# Nanobody design against a Parageobacillus toebii acylglycerol kinase family protein

The target is an acylglycerol kinase family protein from Parageobacillus toebii, and the sequence used may cover only one domain. The binder is a 114-residue nanobody (VHH).

Target sequence: MKLYFIVNPAAKNGRCKKVWKRLEKVLRQKHISYEVFFTEKQGDGKRIARQIIESTSETAAIIAIGGNGTVHEIANGVFPFKHGIVGNIPAGTGNDFSRGIRIPNHPRK

Starting nanobody: QVQLVESGGGLVQAEGSLRLSCLVSGDVNFSSIVGWYRQAPGKQREFVARILGRNITEYADSVRGRFTISKDNSKKTLYLQMGSLQPEDTAVYYCRLYYVDDYWGQGTQVTVSS

Backbone model:
């Protein structure tokens, strides 16, 4: 399974940028492999997610950090591909990222 | 500190080729969005090409088929192979990295004479 993050660093008055910085520190400490992408404008989430899902046949977890709009864009980019799992990390998430990750329209894992 | 240094610009005849390089230094995730922009005299800076993540590429319509973007992650170097150059390609070419913050090189001049 490949892990991808799509981050809107301006979202939630800059809080999503801070959430990503804390998460990246944990990912590096745990030696977890990932790729990260940052959005600049509306529609980037869909475009980036579509390019990710078309670039691999392996199961891809694509995690939003940017609020509901970012989640919706990513979901629209992944649909109808079945090998894409969409999740999000809310701006209020503390250091327990395993409990903060949400996967809309998919059983929680 | 993150630094981007472009090289490979110069003067070339129309229909010629050039290869630009951008060396990225500092503690940065080179798998984010990296790319090339250009600015001709009297014009706004415009997108040329970029790589998203590992190998997803995007090109401006004006350069598609003539320019090829690539990178070497081990050398932290971004490349732009420019073919079939025309006078309209004359510009200062800038390397860009978008990783949390926006980073730009100082630019390299490309001049295409007819």
């Amino acid at each position: 399974m490949k892990l991808y993050f799509i981050v809107n660093p301006a979202a939630k008055n800059g809080r999503c940028k801070k959430v990503w910085k804390r998460l990246e520190k944990v990912l590096r400490q745990k030696h977890i492999s990932y790729e990260v992408f940052f959005t600049e404008k509306q529609g980037d989430g869909k475009r980036i997610a579509r390019q990710i899902i078309e670039s691999t046949s392996e199961t891809a977890a694509i995690i939003a950090i940017g609020g509901n709009g970012t989640v919706h864009e990513i979901a629209n980019g992944v649909f109808p591909f079945k090998h894409g799992i969409v999740g999000n990390i809310p701006a209020g998430t503390g250091n327990d990222f395993s409990r903060g990750i949400r996967i809309p329209n998919h059983p929680r894992k | 500190q993150v630094q981007l240094v472009e090289s490979g610009g110069g003067l070339v005849q129309a229909e010629g080729s050039l290869r630009l390089s951008c060396l990225v230094s500092g503690d940065v995730n080179f798998s984010s969005i990296v790319g090339w922009y250009r600015q001709a005299p009297g014009k706004q800076r415009e997108f040329v090409a970029r790589i998203l993540g590992r190998n997803i590429t995007e090109y401006a319509d004006s350069v598609r088929g003539r320019f090829t973007i690539s990178k070497d992650n081990s050398k932290k170097t971004l490349y732009l192979q420019m073919g079939s150059l025309q006078p309209e390609d004359t510009a200062v070419y800038y390397c860009r990295l978008y990783y949390v913050d926006d980073y730009w090189g100082q630019g390299t001049q490309v001049t295409v004479s007819s």

The site spans a target strand running from Glu35 to Thr39, the loop after it and the neighboring helices. Initially, the binder's CDR2 lies against Phe37 and the helix bearing Arg47 and Gln51, while CDR3 reaches Lys17, Phe38 and Glu40. Numbering is sequential along each chain and follows no antibody scheme.

All structures here are predicted, and every binding outcome is computed from them rather than measured. Each variant is built on the incumbent, the best design so far, and compared with it.

## R54Q

Introduced into the binder, R54Q leaves predicted affinity conserved. In CDR2, Gln54 keeps the backbone hydrogen bond to the target's Glu35, packs against that residue and removes a positive charge near the target's Lys2. Elsewhere, binder Asp27 loses its salt bridge to target Arg28, and binder Asp102 approaches the similarly charged Glu40. These changes may offset one another, and the incumbent stays.

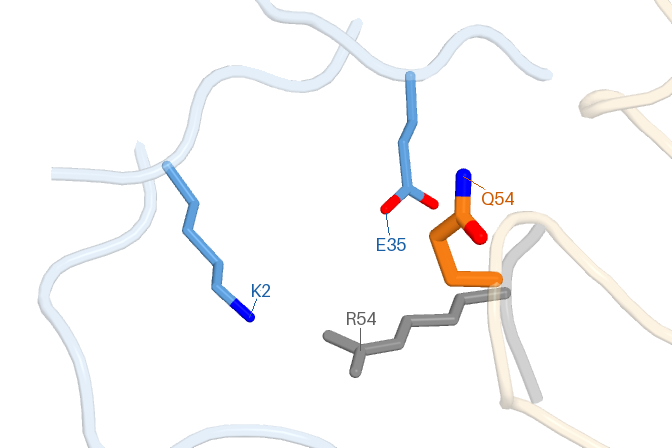
R54Q near target Lys2 and Glu35, with the old side chain in gray, the new one in orange and target residues in blue. Each close-up shows one of several predicted models, with close polar atoms joined by dashes; the discussion ignores those that don't recur across predictions.

## G53Q

The G53Q variant is predicted to bind more weakly than the incumbent. Gly53 in CDR2 only grazes the target's Glu35 and Phe37. With glutamine there, the binder has no reliable modelled placement, so the contacts cannot explain the loss. Glycine is retained.

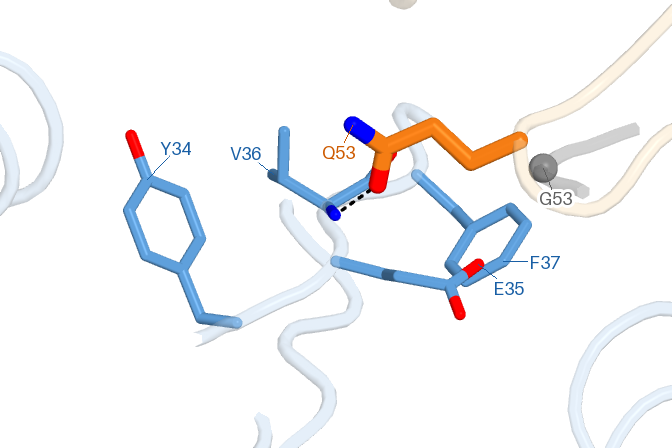
G53Q beside target Tyr34, Glu35, Val36 and Phe37.

## D27P

D27P renders the binder far more potent at binding the target in the prediction. Asp27 in CDR1 gives up its salt bridge to target Arg28, and proline makes no stable contact in its place.

Instead, the pose shifts. Binder Ile33 now packs against target Phe38, Thr39 and Glu40, while CDR2 loses some contacts with target Glu35, Phe37 and Ile52. Proline restricts the backbone, so it may shape CDR1 for a better overall fit. This variant becomes the incumbent.

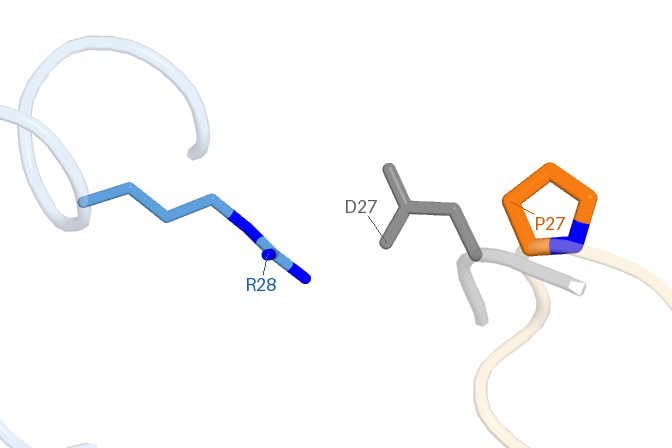
D27P shown with target Arg28.

## I33T

Our calculations indicate that I33T disfavors complex formation. The smaller, more polar threonine in CDR1 loses isoleucine's packing on target Phe38, Thr39 and Glu40, and the pose moves again. Some of the starting design's CDR2 contacts return, but binder Arg50 loses its salt bridge to Glu40. Ile33 probably helps anchor the incumbent's pose, and it is kept.

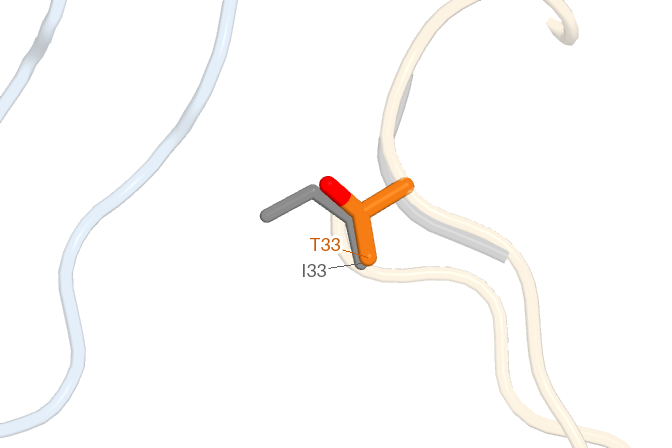
I33T with the old binder laid onto the new pose, where no target residue is near enough to be drawn.

## I33L and G53L

Computationally, the binder carrying I33L and G53L binds much less favorably than the incumbent. Leu33 only skims target Phe38 and Glu40. Leu53 packs against target Phe37, Ile48 and Gln51, but its binder neighbors Arg54 and Asn55 lose their hydrogen bonds to Gln51. Either mutation could be responsible, and both are dropped.

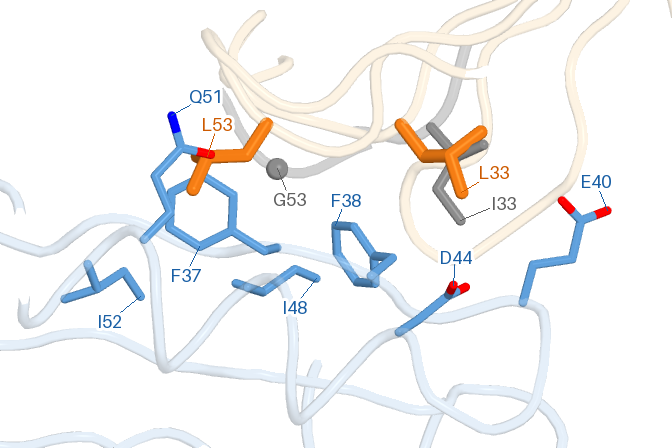
I33L and G53L among target Phe37, Phe38, Glu40, Asp44, Ile48, Gln51 and Ile52.

## R54K

For R54K, predicted binding holds steady. In the incumbent's pose, binder Arg54 forms a salt bridge with target Glu35. Lysine loses it but preserves the packing on Phe37, the backbone hydrogen bond to Gln51 and the hydrogen bond to Ser55. The salt bridge therefore seems dispensable. The incumbent is unchanged.

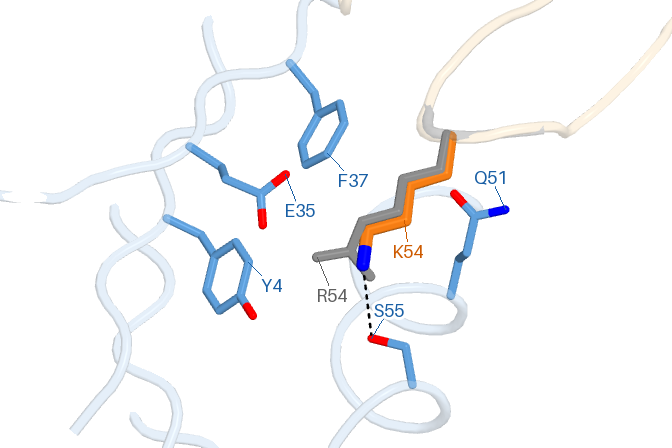
R54K with target Tyr4, Glu35, Phe37, Gln51 and Ser55.

## R54M

R54M gives a modelled affinity that matches the incumbent's. Methionine gives up the Glu35 salt bridge and Ser55 hydrogen bond, but packs along target Phe37, Gln51, Ile52 and Ser55. The backbone hydrogen bond to Gln51 survives, and binder Ser31 gains one to the backbone of target Val36. Charge appears optional here, though with nothing gained, Arg54 stays.

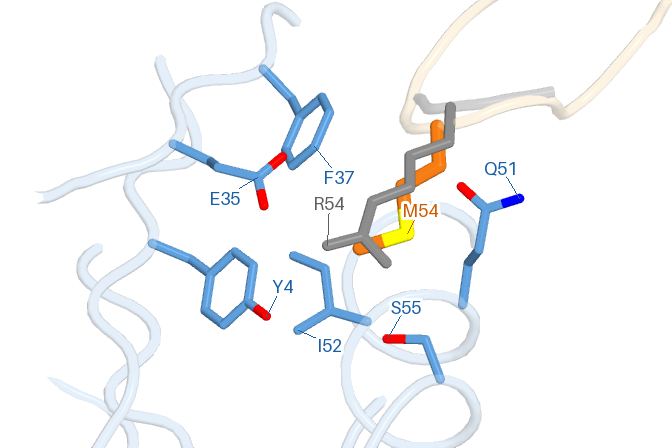
R54M with target Tyr4, Glu35, Phe37, Gln51, Ile52 and Ser55.

## I56E and V100F

The variant with I56E and V100F is expected to bind far more weakly than the incumbent. In CDR2, Glu56 trades packing on target Arg47 and Gln51 for a salt bridge to Arg47. In CDR3, Phe100 keeps valine's contacts with target Lys17, Lys21 and Phe38 and adds Trp20. Desolvating the glutamate or accommodating the ring could be costly, but the effects cannot be separated. Neither mutation is kept.

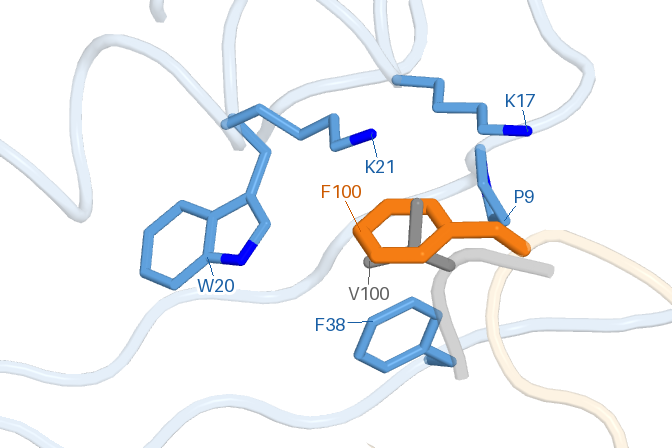
V100F, one of the paired mutations, near target Pro9, Lys17, Trp20, Lys21 and Phe38.

## L52I

L52I makes the binder a more potent predicted partner for the target. Both side chains at this CDR2 position pack against target Asp44 and Ile48, so the contacts do not explain the gain. Isoleucine branches closer to the backbone, which may improve the fit or steady the loop. The mutation is carried forward.

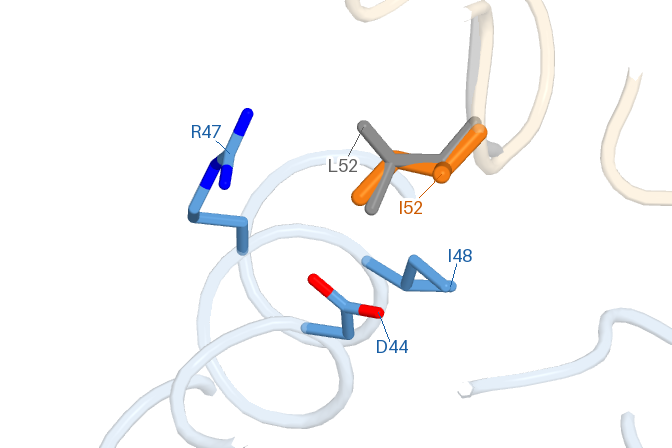
L52I beside target Asp44, Arg47 and Ile48.

## I33L and D101L

The calculations indicate that I33L with D101L disfavors complex formation. Leu33 packs on target Glu40 but no longer on Phe38 or Thr39. In CDR3, Leu101 cannot replace aspartate's salt bridges to target Lys17 and Lys21, and binder Tyr98 also loses its packing on Glu40. Both the lost packing and the lost charge pairing are plausible causes. The incumbent stands.

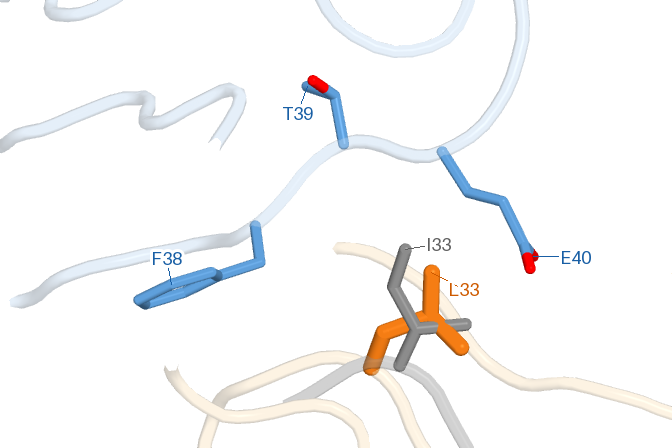
The I33L half of the pair, with target Phe38, Thr39 and Glu40.

## V100M

Computationally, the V100M variant binds comparably to the incumbent. Methionine retains valine's contacts with target Lys17, Lys21 and Phe38 and extends to Pro9 and Trp20. The patch evidently accepts a longer, flexible side chain without rewarding the extra coverage. The mutation is not adopted.

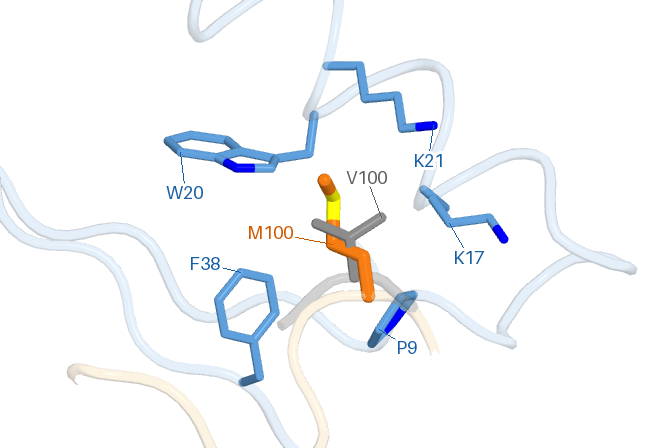
V100M among target Pro9, Lys17, Trp20, Lys21 and Phe38.

## G53I

With G53I, predicted binding deteriorates sharply. Isoleucine packs against target Phe37, Ile48 and Gln51, which glycine hardly reaches. However, binder Ile52 loses contact with target Asp44, and binder Arg54 loses its Phe37 packing and backbone hydrogen bond to Gln51. The added bulk seems to dislodge its neighbors, and Gly53 stays.

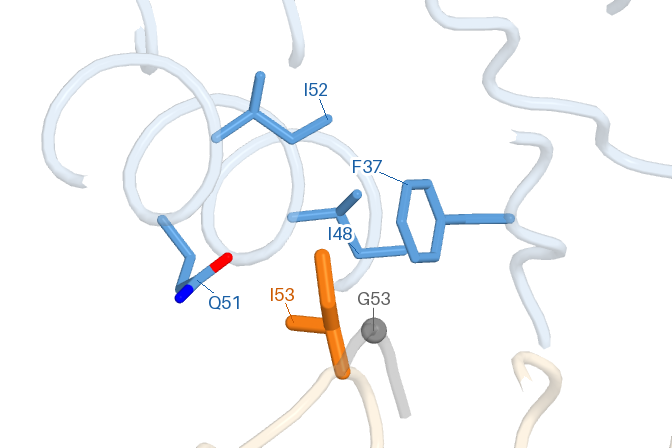
G53I against target Phe37, Ile48, Gln51 and Ile52.

## N55Q and R96Y

Introduced together, N55Q and R96Y severely compromise predicted affinity. Gln55 in CDR2 still hydrogen-bonds to target Gln51, now through a backbone interaction. Tyr96 in CDR3 loses arginine's salt bridge to target Glu40 and finds no lasting partner.

Other CDR3 residues gain contacts, but binder Arg50 loses its salt bridge to target Asp44, and binder Ile33 leaves Thr39. Weaker pairing with the acidic patch is a plausible cause, although neither mutation is tested alone. Both are discarded.

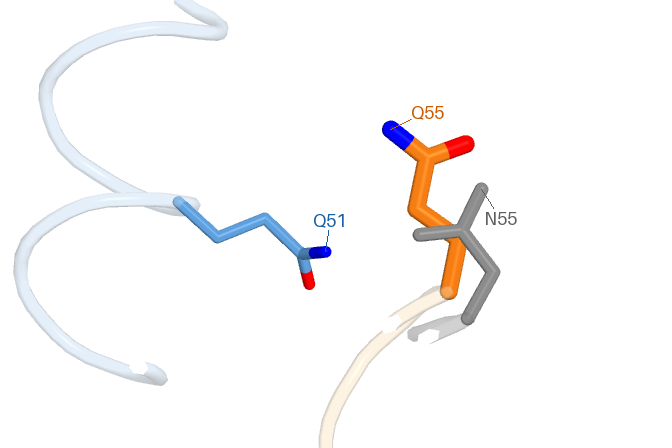
The N55Q half of the pair, beside target Gln51.

## Y99F

The Y99F variant is predicted to bind as strongly as the incumbent. Removing the hydroxyl from this CDR3 residue eliminates a hydrogen bond to target Glu24, while the ring still packs on Phe38. That bond apparently adds little, perhaps because water can satisfy the glutamate equally well. Tyr99 remains.

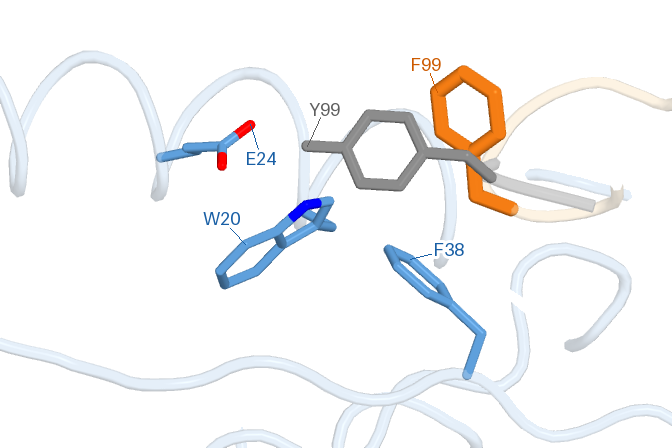
Y99F with target Trp20, Glu24 and Phe38.

## Y98L and V100A

In the model, Y98L and V100A together render the binder more potent at binding the target. Leu98 keeps tyrosine's contact with target Pro9 but releases Glu40, while Ala100 keeps Lys17 and Phe38 but releases Lys21. Between them, binder Tyr99 gains packing on target Glu24 and Val36. Smaller neighbors may let its ring settle more closely, though neither mutation can be credited alone. The pair becomes the new incumbent.

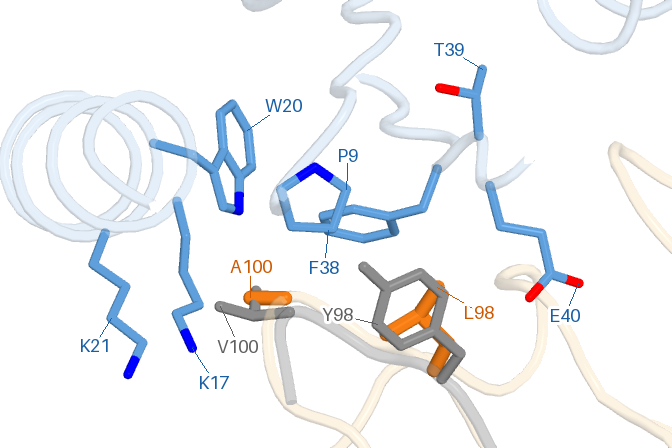
Y98L and V100A with target Pro9, Lys17, Trp20, Lys21, Phe38, Thr39 and Glu40.

## R50A

Our calculations show R50A disfavoring complex formation. Arg50 in CDR2 forms salt bridges with target Glu40 and Asp44 and packs on Lys41, whereas alanine makes no persistent contact. The mutation also removes a positive charge near Lys41 and Arg47, but that relief apparently does not compensate. Arg50 is retained.

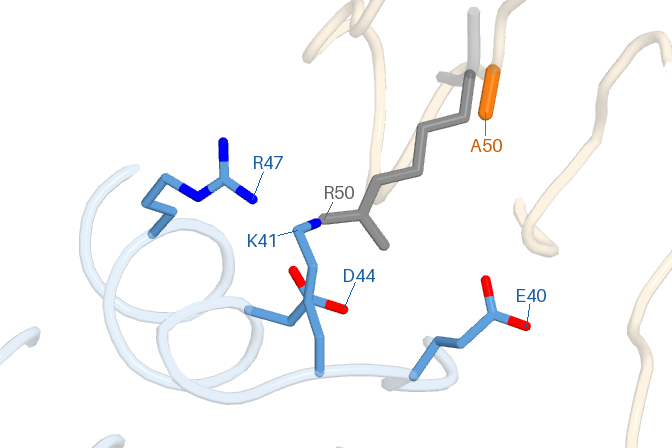
R50A near target Glu40, Lys41, Asp44 and Arg47.

## G53L

Computationally, the binder carrying G53L alone binds far less favorably than the incumbent. Leucine again packs on target Phe37, Ile48 and Gln51. Despite some new packing elsewhere, binder Ile33 loses Phe38, binder Ile52 loses Asp44, and binder Arg54 loses its salt bridge to Glu35. This suggests that G53L could account for much of the earlier loss with I33L. It is not kept.

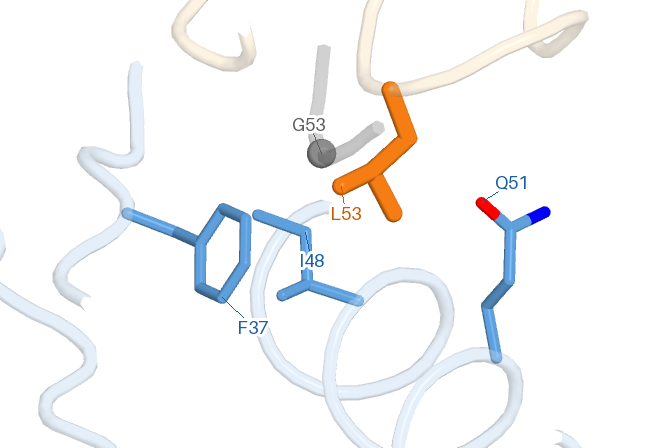
G53L against target Phe37, Ile48 and Gln51.

## G53Y

For G53Y, the prediction is a steep decline in binding. Tyrosine packs on target Phe37, Gln51 and Ile52, but binder Arg54 loses its hold on Phe37 and Gln51. Polar, aliphatic and aromatic replacements have all fared worse than glycine, suggesting that the loop needs its small size or its backbone freedom. The incumbent stays.

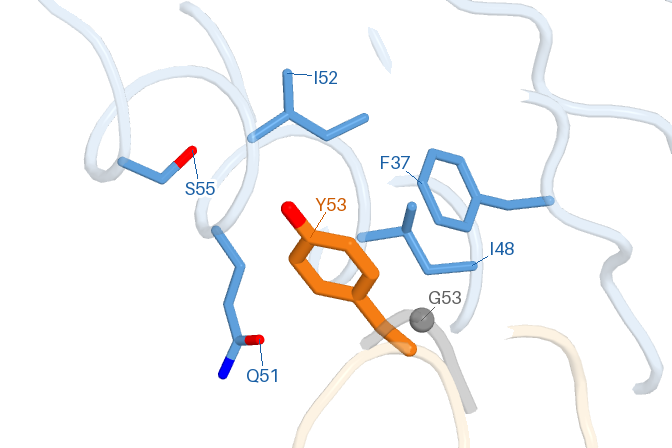
G53Y with target Phe37, Ile48, Gln51, Ile52 and Ser55.

## The final design

The best design carries D27P, L52I, Y98L and V100A. It is predicted to bind far better than the starting nanobody, and its interface is modelled with confidence.

Final sequence: QVQLVESGGGLVQAEGSLRLSCLVSGPVNFSSIVGWYRQAPGKQREFVARIIGRNITEYADSVRGRFTISKDNSKKTLYLQMGSLQPEDTAVYYCRLLYADDYWGQGTQVTVSS

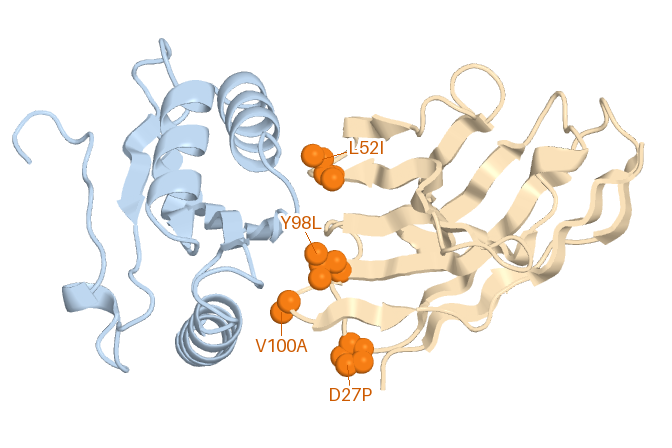
The whole final complex, with the target in pale blue, the binder in pale orange and side chains that differ from the start as orange spheres.

## What the target wants from a binder

The predictions favor nonpolar packing around the target's Phe38, supplied by binder Ile33 and an aromatic ring at position 99, with the smaller Leu98 and Ala100 flanking that ring. They also favor proline at binder position 27, apparently for its effect on the pose, and isoleucine at 52 against target Asp44 and Ile48.

Charge pairing is favored at the target's Glu40 and Asp44, most clearly through binder Arg50. Binder Arg96 at Glu40, Asp101 at Lys17 and Lys21, and Ile56 at Arg47 and Gln51 are prudent to keep, although each is changed only alongside another mutation. Binder position 54 tolerates several long side chains, charged or neutral.

Above all, the predictions favor keeping glycine at binder position 53 and avoiding a small polar residue at 33. Added contacts alone are a poor guide on this surface, since a larger side chain can gain packing while its neighbors lose theirs.